# Mutating a minibinder against NifW

The target is the nitrogenase-stabilizing/protective protein NifW from Cyanophyceae.

Target sequence: MTPSLLRQFWHFVEQAQVGRLLSMDDHALQGWLVTQFSDVYPLEHNQRYHLERYISSRLSLIRDVAREQVLQARVDCP

Starting binder: MRRDEIRRFLRRLLRQSPEGSPEVVERWARSAIAAARKDDGFTEEERFDLAMEVELYARIAKRRIARAA

Modelled complex:
């Protein structure tokens, strides 16, 4: 995984409507993230493979980031 | 100890220290990254992944401290 790809992925996680993420189980969350991210950032085959493995091992961190974004969005919502 | 154990310790510590100061969290994060870069047991890719993870957890911990204050 390149530094640029990881920055784009975490930016995507922080920008997404992540409230739905917190209701998904591990398998659904991984699949949803890969699909949604690849719509915004076209992935080569090996990039997708590496991203899938990256997400699978870091689901707790992804949920923690999403949880913080939900709290922040509620404060910032007009 | 292996990378997975370091990640578990980092995750547990940062999440269980919401009442710490932002300076302590940042100093600890920098120390963890520096220690990983000195450890010949990590590849360059592993060091980068660890550094990214530590930075993300540090950001979360600092946000939680600010909310609790």
């Amino acid at each position: 995984m390149t530094p640029s790809l990881l920055r784009q992925f975490w930016h995507f996680v922080e920008q997404a409507q992540v409230g739905r993420l917190l209701s998904m189980d591990d398998h659904a969350l991984q699949g949803w993230l890969v699909t949604q991210f690849s719509d915004v950032y076209p992935l080569e085959h090996n990039q997708r493979y590496h991203l899938e493995r990256y997400i699978s091992s870091r689901l707790s961190l992804i949920r923690d980031v999403a949880r913080e974004q939900v709290l922040q969005a509620r404060v910032d919502c007009p | 100890m292996r990378r997975d154990e370091i990640r578990r310790f980092l995750r547990r510590l940062l999440r269980q220290s919401p009442e710490g100061s932002p300076e302590v969290v940042e100093r600890w994060a920098r120390s963890a990254i520096a220690a990983a870069r000195k450890d010949d047991g990590f590849t360059e890719e592993e060091r980068f992944d660890l550094a990214m993870e530590v930075e993300l957890y540090a950001r979360i911990a600092k946000r939680r401290i600010a909310r609790a204050a």

All structures and outcomes here are computed from predicted complexes and their interfaces, not measured.

## Helix 3 and its surroundings

Trial 1. What does Y57W/I60Y/R67N do to the starting binder?

Result: It is predicted to be deleterious. Originally, Y57 touches target L61, I60 lies against target D64, V65 and E68, and R67 pairs with target E68. The variant cannot be placed reliably; larger rings may crowd this face.

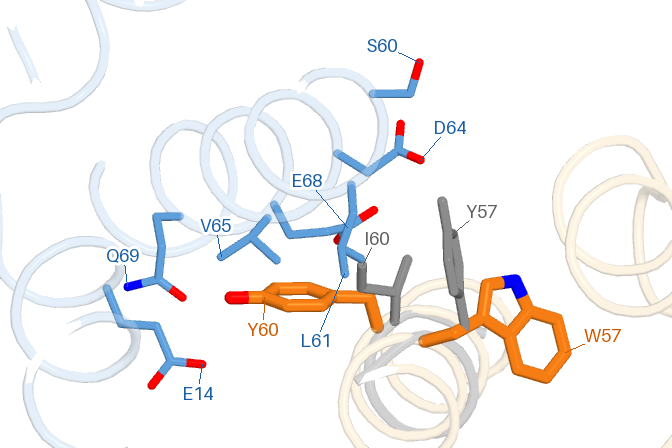
I60Y/Y57W overlaid on the earlier pose near target L61, D64, V65 and E68, with old side chains gray, new ones orange and target residues blue. These views use one predicted model apiece and draw its polar contacts as dashes; the text goes by what most predictions agree on, which may be fewer bonds.

Trial 2. How does R11F/R59L/R64I fare?

Result: The prediction is deleterious, with no dependable binding arrangement. R11 only grazes the target, but R59 forms a salt bridge with target E14, and R64 with target D64 and E68. Hydrophobic replacements cannot pair with these acids, a plausible cost.

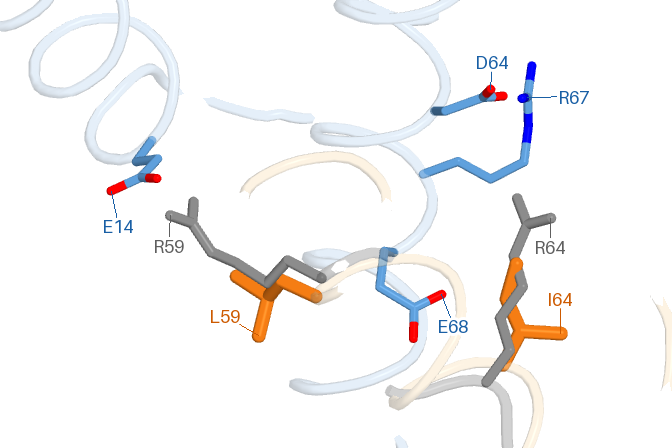
R64I/R59L near target E14, D64 and E68.

Trial 3. What follows from R7M/D39N/F48M?

Result: It is predicted to be neutral. M7 removes a positive charge near target R58, while M48 keeps target P3 but loses L6. Position 39 makes no steady contact. Binder L14 and E53 gain interactions, so gains and losses may cancel.

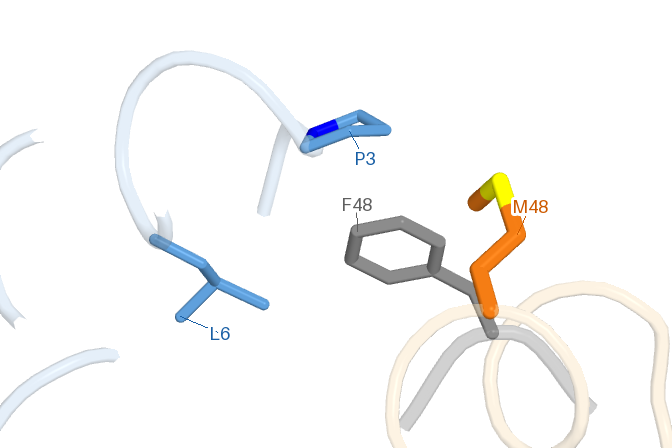
F48M beside target P3 and L6.

Trial 4. What is the effect of E45Q alone?

Result: A neutral outcome is predicted. Both side chains hydrogen-bond to the backbone of target M1, suggesting that this contact needs no charge.

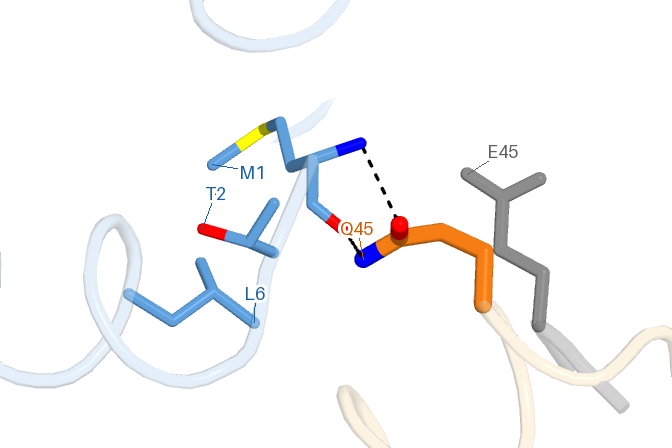
E45Q near target M1, T2 and L6.

Trial 5. How does L56T/R64E/R67M compare?

Result: It is predicted to be deleterious, and its placement is uncertain. Threonine offers less hydrophobic surface than L56 for target W10 and L61. The other mutations remove both arginines paired with target E68, one becoming an acid. Any of these could contribute.

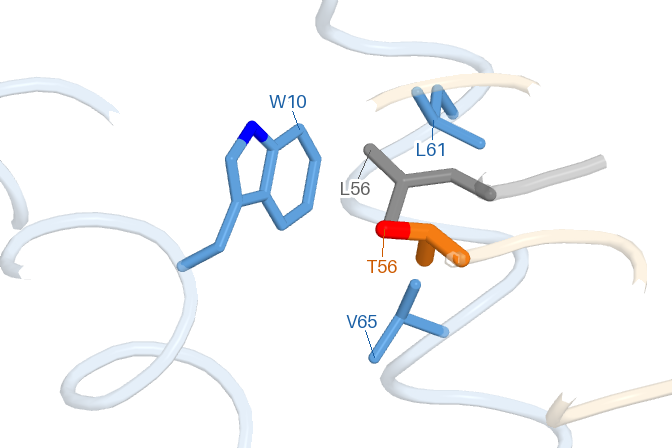
L56T among target W10, L61 and V65.

Trial 6. What happens with M52F/I60N/R64V?

Result: This set is predicted to be deleterious. It alters M52, which touches target L6 and W10, makes position 60 polar beside target V65, and removes the charge behind R64's salt bridges. Without a trustworthy complex, the cause stays open.

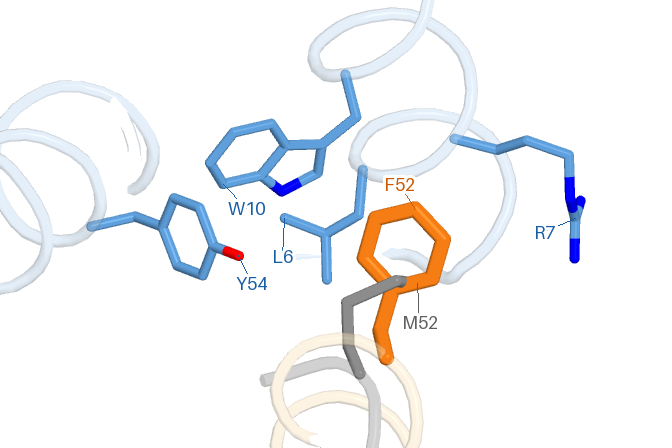
M52F near target L6, W10 and Y54.

Trial 7. What does R3E/R64K/R67H do?

Result: The predicted effect is deleterious, with no settled pose. R3 has no steady contact to lose, and lysine preserves the charge at 64. Mostly uncharged histidine may substitute poorly for binder R67 against target E68.

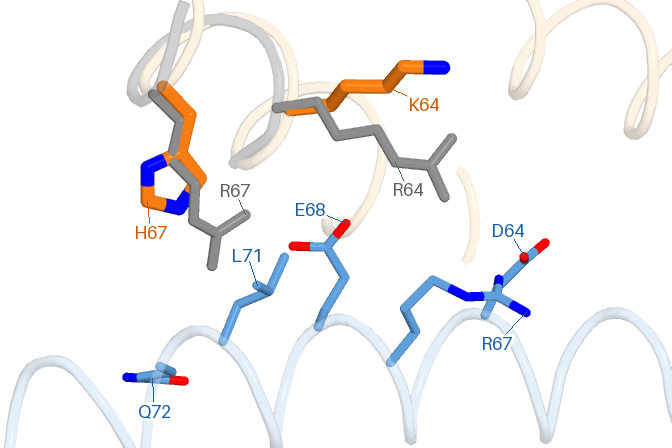
R67H/R64K overlaid on the earlier pose near target D64, E68 and L71.

## Around target Y54 and R58

Trial 8. How does the binder respond to R11K/D49L/I60Q?

Result: The mutations are predicted to be deleterious, leaving the starting design as the running best. Leucine cannot reproduce D49's salt bridge to target R58, and glutamine brings polarity beside target V65. These explanations are tentative because the variant's position is unresolved.

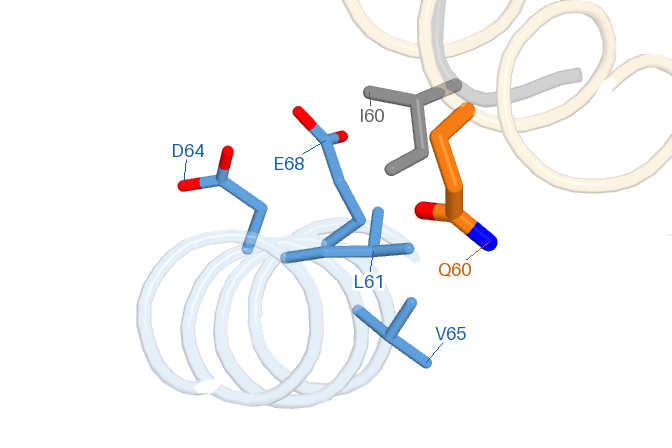
I60Q near target D64, V65 and E68.

Trial 9. What comes of S31R/D49E/E53D?

Result: It is predicted to be beneficial and becomes the running best. Previously, both acids pair with target R58. The longer E49 now hydrogen-bonds to the backbone of target M1 and touches target Y54. The shorter D53 keeps its salt bridge, hydrogen-bonds to target Y54 and nestles against target R58 and L61. R31 makes no steady contact, so better-matched acid lengths are a likely explanation, though no mutation is isolated.

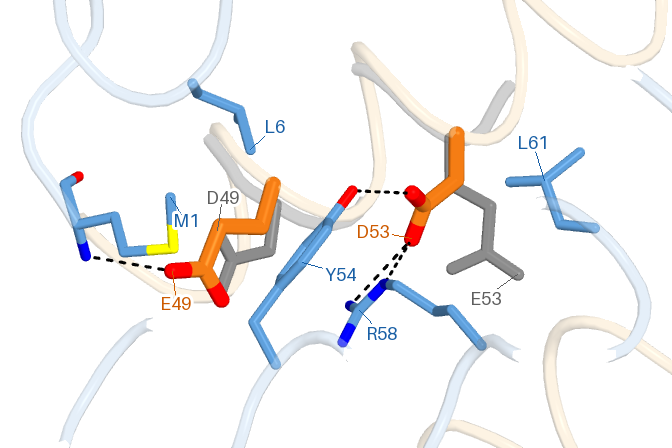
E53D/D49E among target M1, Y54, R58 and L61.

Trial 10. What does D53W do to this design?

Result: It is predicted to be strongly deleterious, and no reliable complex emerges. Tryptophan removes the charge paired with target R58 and is probably too bulky for aspartate's place beside target Y54 and L61.

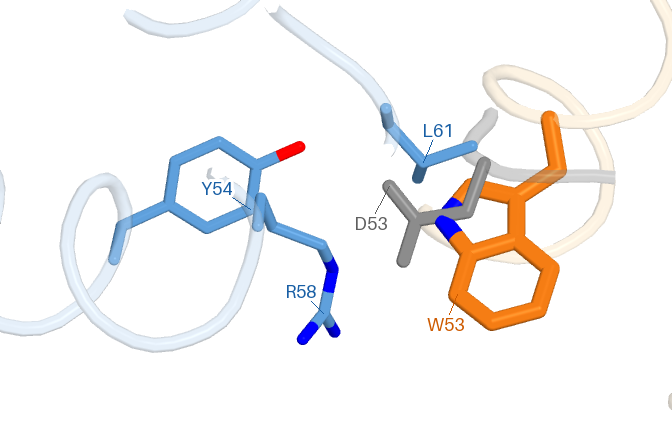
D53W beside target Y54, R58 and L61.

## Along the length of helix 3

Trial 11. How does R3W/F48K/I60R fare?

Result: The combination is predicted to be deleterious. W3 touches target R53, Y54 and S57, and R60 gains a salt bridge to target E68. However, K48 gives up phenylalanine's contacts with target P3 and L6. Uncovering that hydrophobic patch may outweigh the gains.

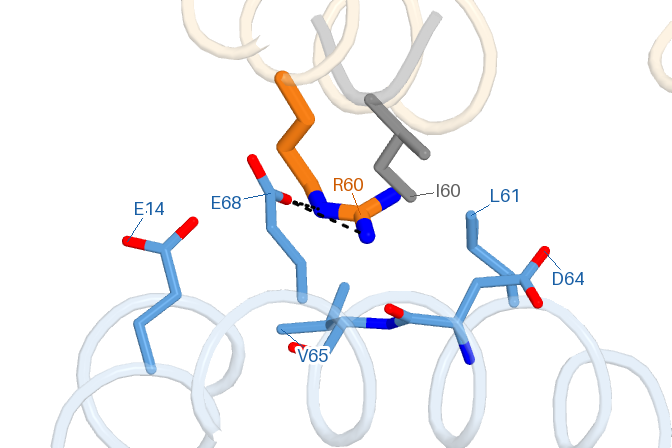
I60R near target D64, V65 and E68.

Trial 12. What changes with F48I/L50A/R64K?

Result: The prediction is neutral. I48 retains target P3, A50 drops a marginal contact with target R58, and K64 touches target E68 without a salt bridge. Binder K64's neighbor R63 gains target Q72, while E49 loses its hydrogen bond to target M1. These exchanges appear tolerable together.

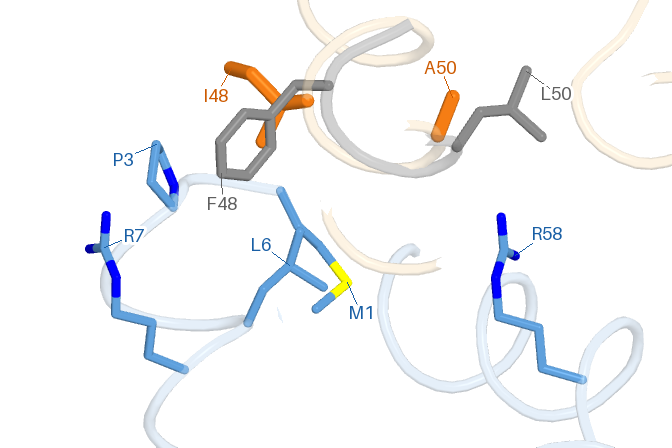
F48I/L50A near target P3, L6 and R58.

Trial 13. What is the effect of F48Y/R64A/R67E?

Result: It is predicted to be neutral. Y48 keeps target P3 and L6 and hydrogen-bonds to target R7. Positions 64 and 67 lose their salt bridges to target E68, but binder R59 and R63 pair with it instead, apparently compensating.

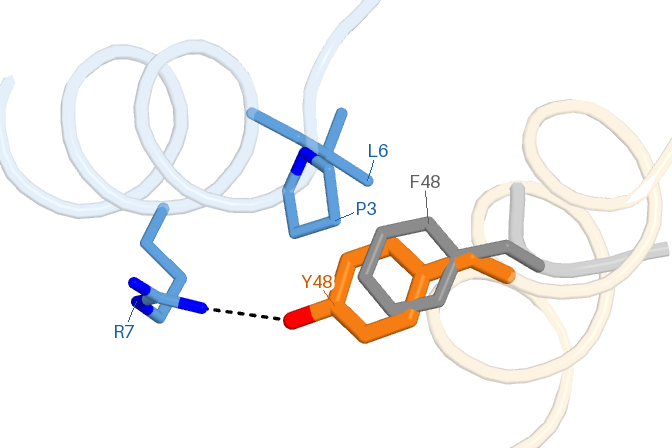
F48Y beside target P3, L6 and R7.

Trial 14. How does A36I/M52H/R63K compare?

Result: It is predicted to be beneficial, and all three mutations carry forward. H52 touches target L6 and W10 as methionine does, I36 has no steady target contact, and K63 stays peripheral. Binder D53 gains packing against target Y54, but the contacts do not clearly explain the improvement.

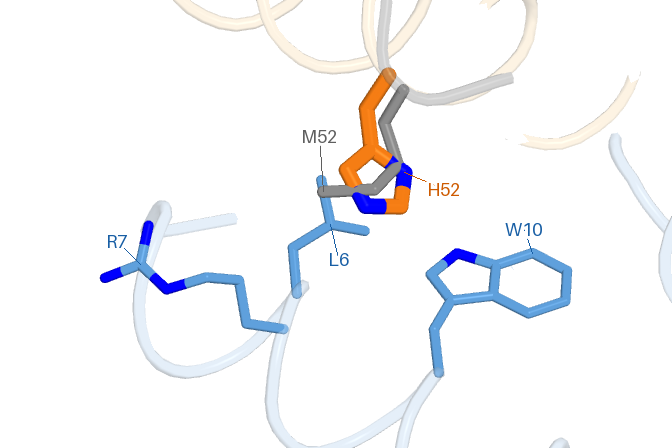
M52H beside target L6, R7 and W10.

Trial 15. What follows from R7K/E45K/I60K?

Result: A neutral effect is predicted. K7 and K45 lose hydrogen bonds to the backbones of target S56 and M1, respectively, and binder R64 loses its salt bridge. K60 still touches target V65 and E68 and reaches target E14 with its charge, possibly offsetting those losses.

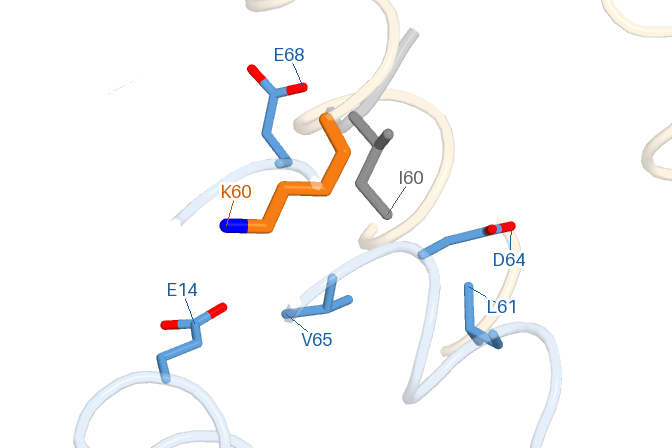
I60K near target E14, V65 and E68.

## Helix 1 and the interface edges

Trial 16. What does I6R/L50I/R67F do?

Result: It is predicted to be deleterious. R6 loses glancing contacts with target S57 and R58, while position 50 remains marginal. F67 trades target E68 and L71 for V75. Binder L10 and D53 also lose packing against target R58 and Y54, respectively, so the cost may extend beyond the mutated sites.

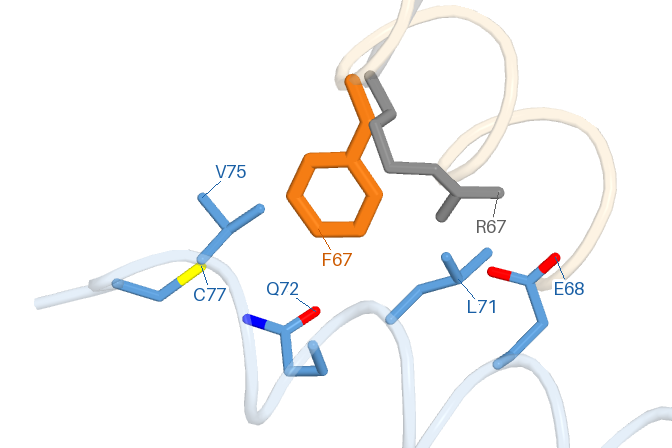
R67F near target E68, L71 and V75.

Trial 17. What is the effect of R3Q alone?

Result: It is predicted to be strongly beneficial and joins the running best. R3 only skims target R53, S56 and S57, whereas Q3 rests against target R53 and S57 and hydrogen-bonds to the latter. A shorter, uncharged amide probably suits this site because it can bond to serine without repelling arginine. The gain comes despite binder D53 losing its packing against target Y54.

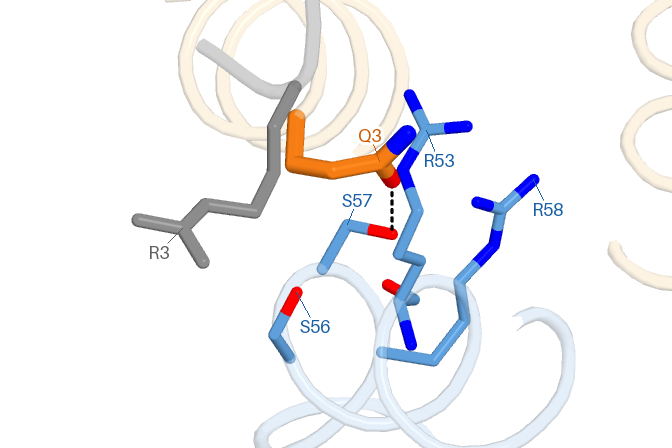
R3Q near target R53, S56 and S57.

Trial 18. How does R2T/S17A/F48M fare?

Result: It is predicted to be strongly deleterious. M48 keeps target P3 and L6, T2 loses a faint contact with target R53, and position 17 has no steady contact. Elsewhere, Q3 loses its hydrogen bond and its packing against target R53, L10 leaves target R58, and binder R7 approaches that like charge. Since F48M also appears in a neutral trial, a shift of helix 1 is plausible, but its cause is not isolated.

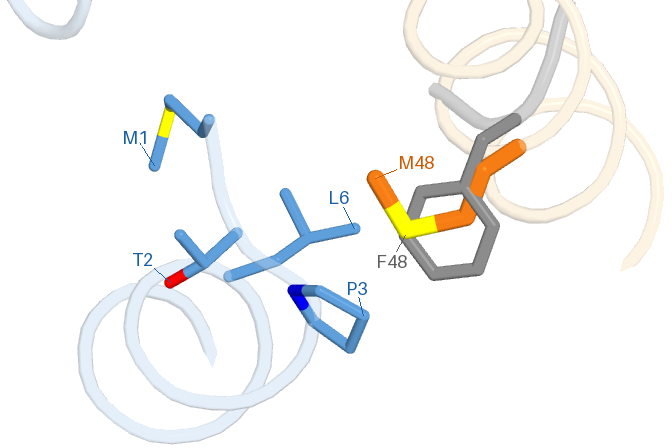
F48M near target M1, P3 and L6.

## What NifW wants from a binder

The overall best design comes from trial 17. It carries R3Q/S31R/A36I/D49E/M52H/E53D/R63K and is predicted to be far better than the start, with a confidently modelled interface.

Final binder: MRQDEIRRFLRRLLRQSPEGSPEVVERWARRAIAAIRKDDGFTEEERFELAHDVELYARIAKKRIARAA

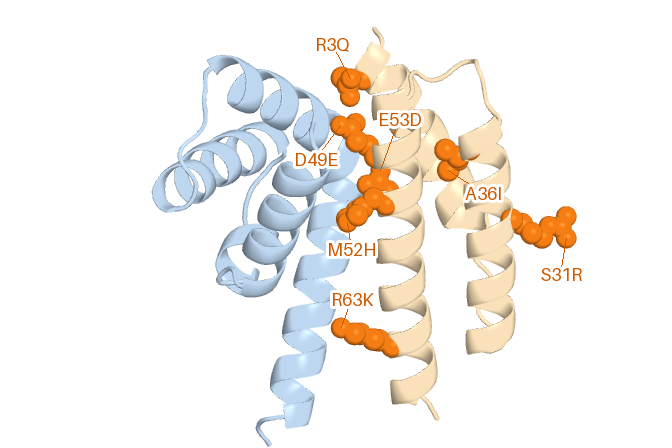
The final complex, with the target pale blue, the binder pale orange and side chains that differ from the start as orange spheres.

The predictions favor a small acid at binder position 53, against target Y54 and R58, and an uncharged amide at position 3, against target R53 and S57. Single mutations support both choices. E49 and H52 belong to beneficial combinations, while position 45 can reach the backbone of target M1 with either an acid or an amide.

Along helix 3, the favored designs keep a hydrophobic or aromatic residue at 48 for target P3 and L6, with L56 and Y57 covering the patch around target W10 and L61. Position 60 suits isoleucine, with lysine tolerated in one combination. Positive side chains among 59, 63, 64 and 67 complement target E14 and E68, although the pairing can shift.

The predictions disfavor tryptophan at 53 and arginine in place of Q3. More tentatively, they disfavor combinations that put a charge at 48, shrink L56 or strip the target's acids of their partners.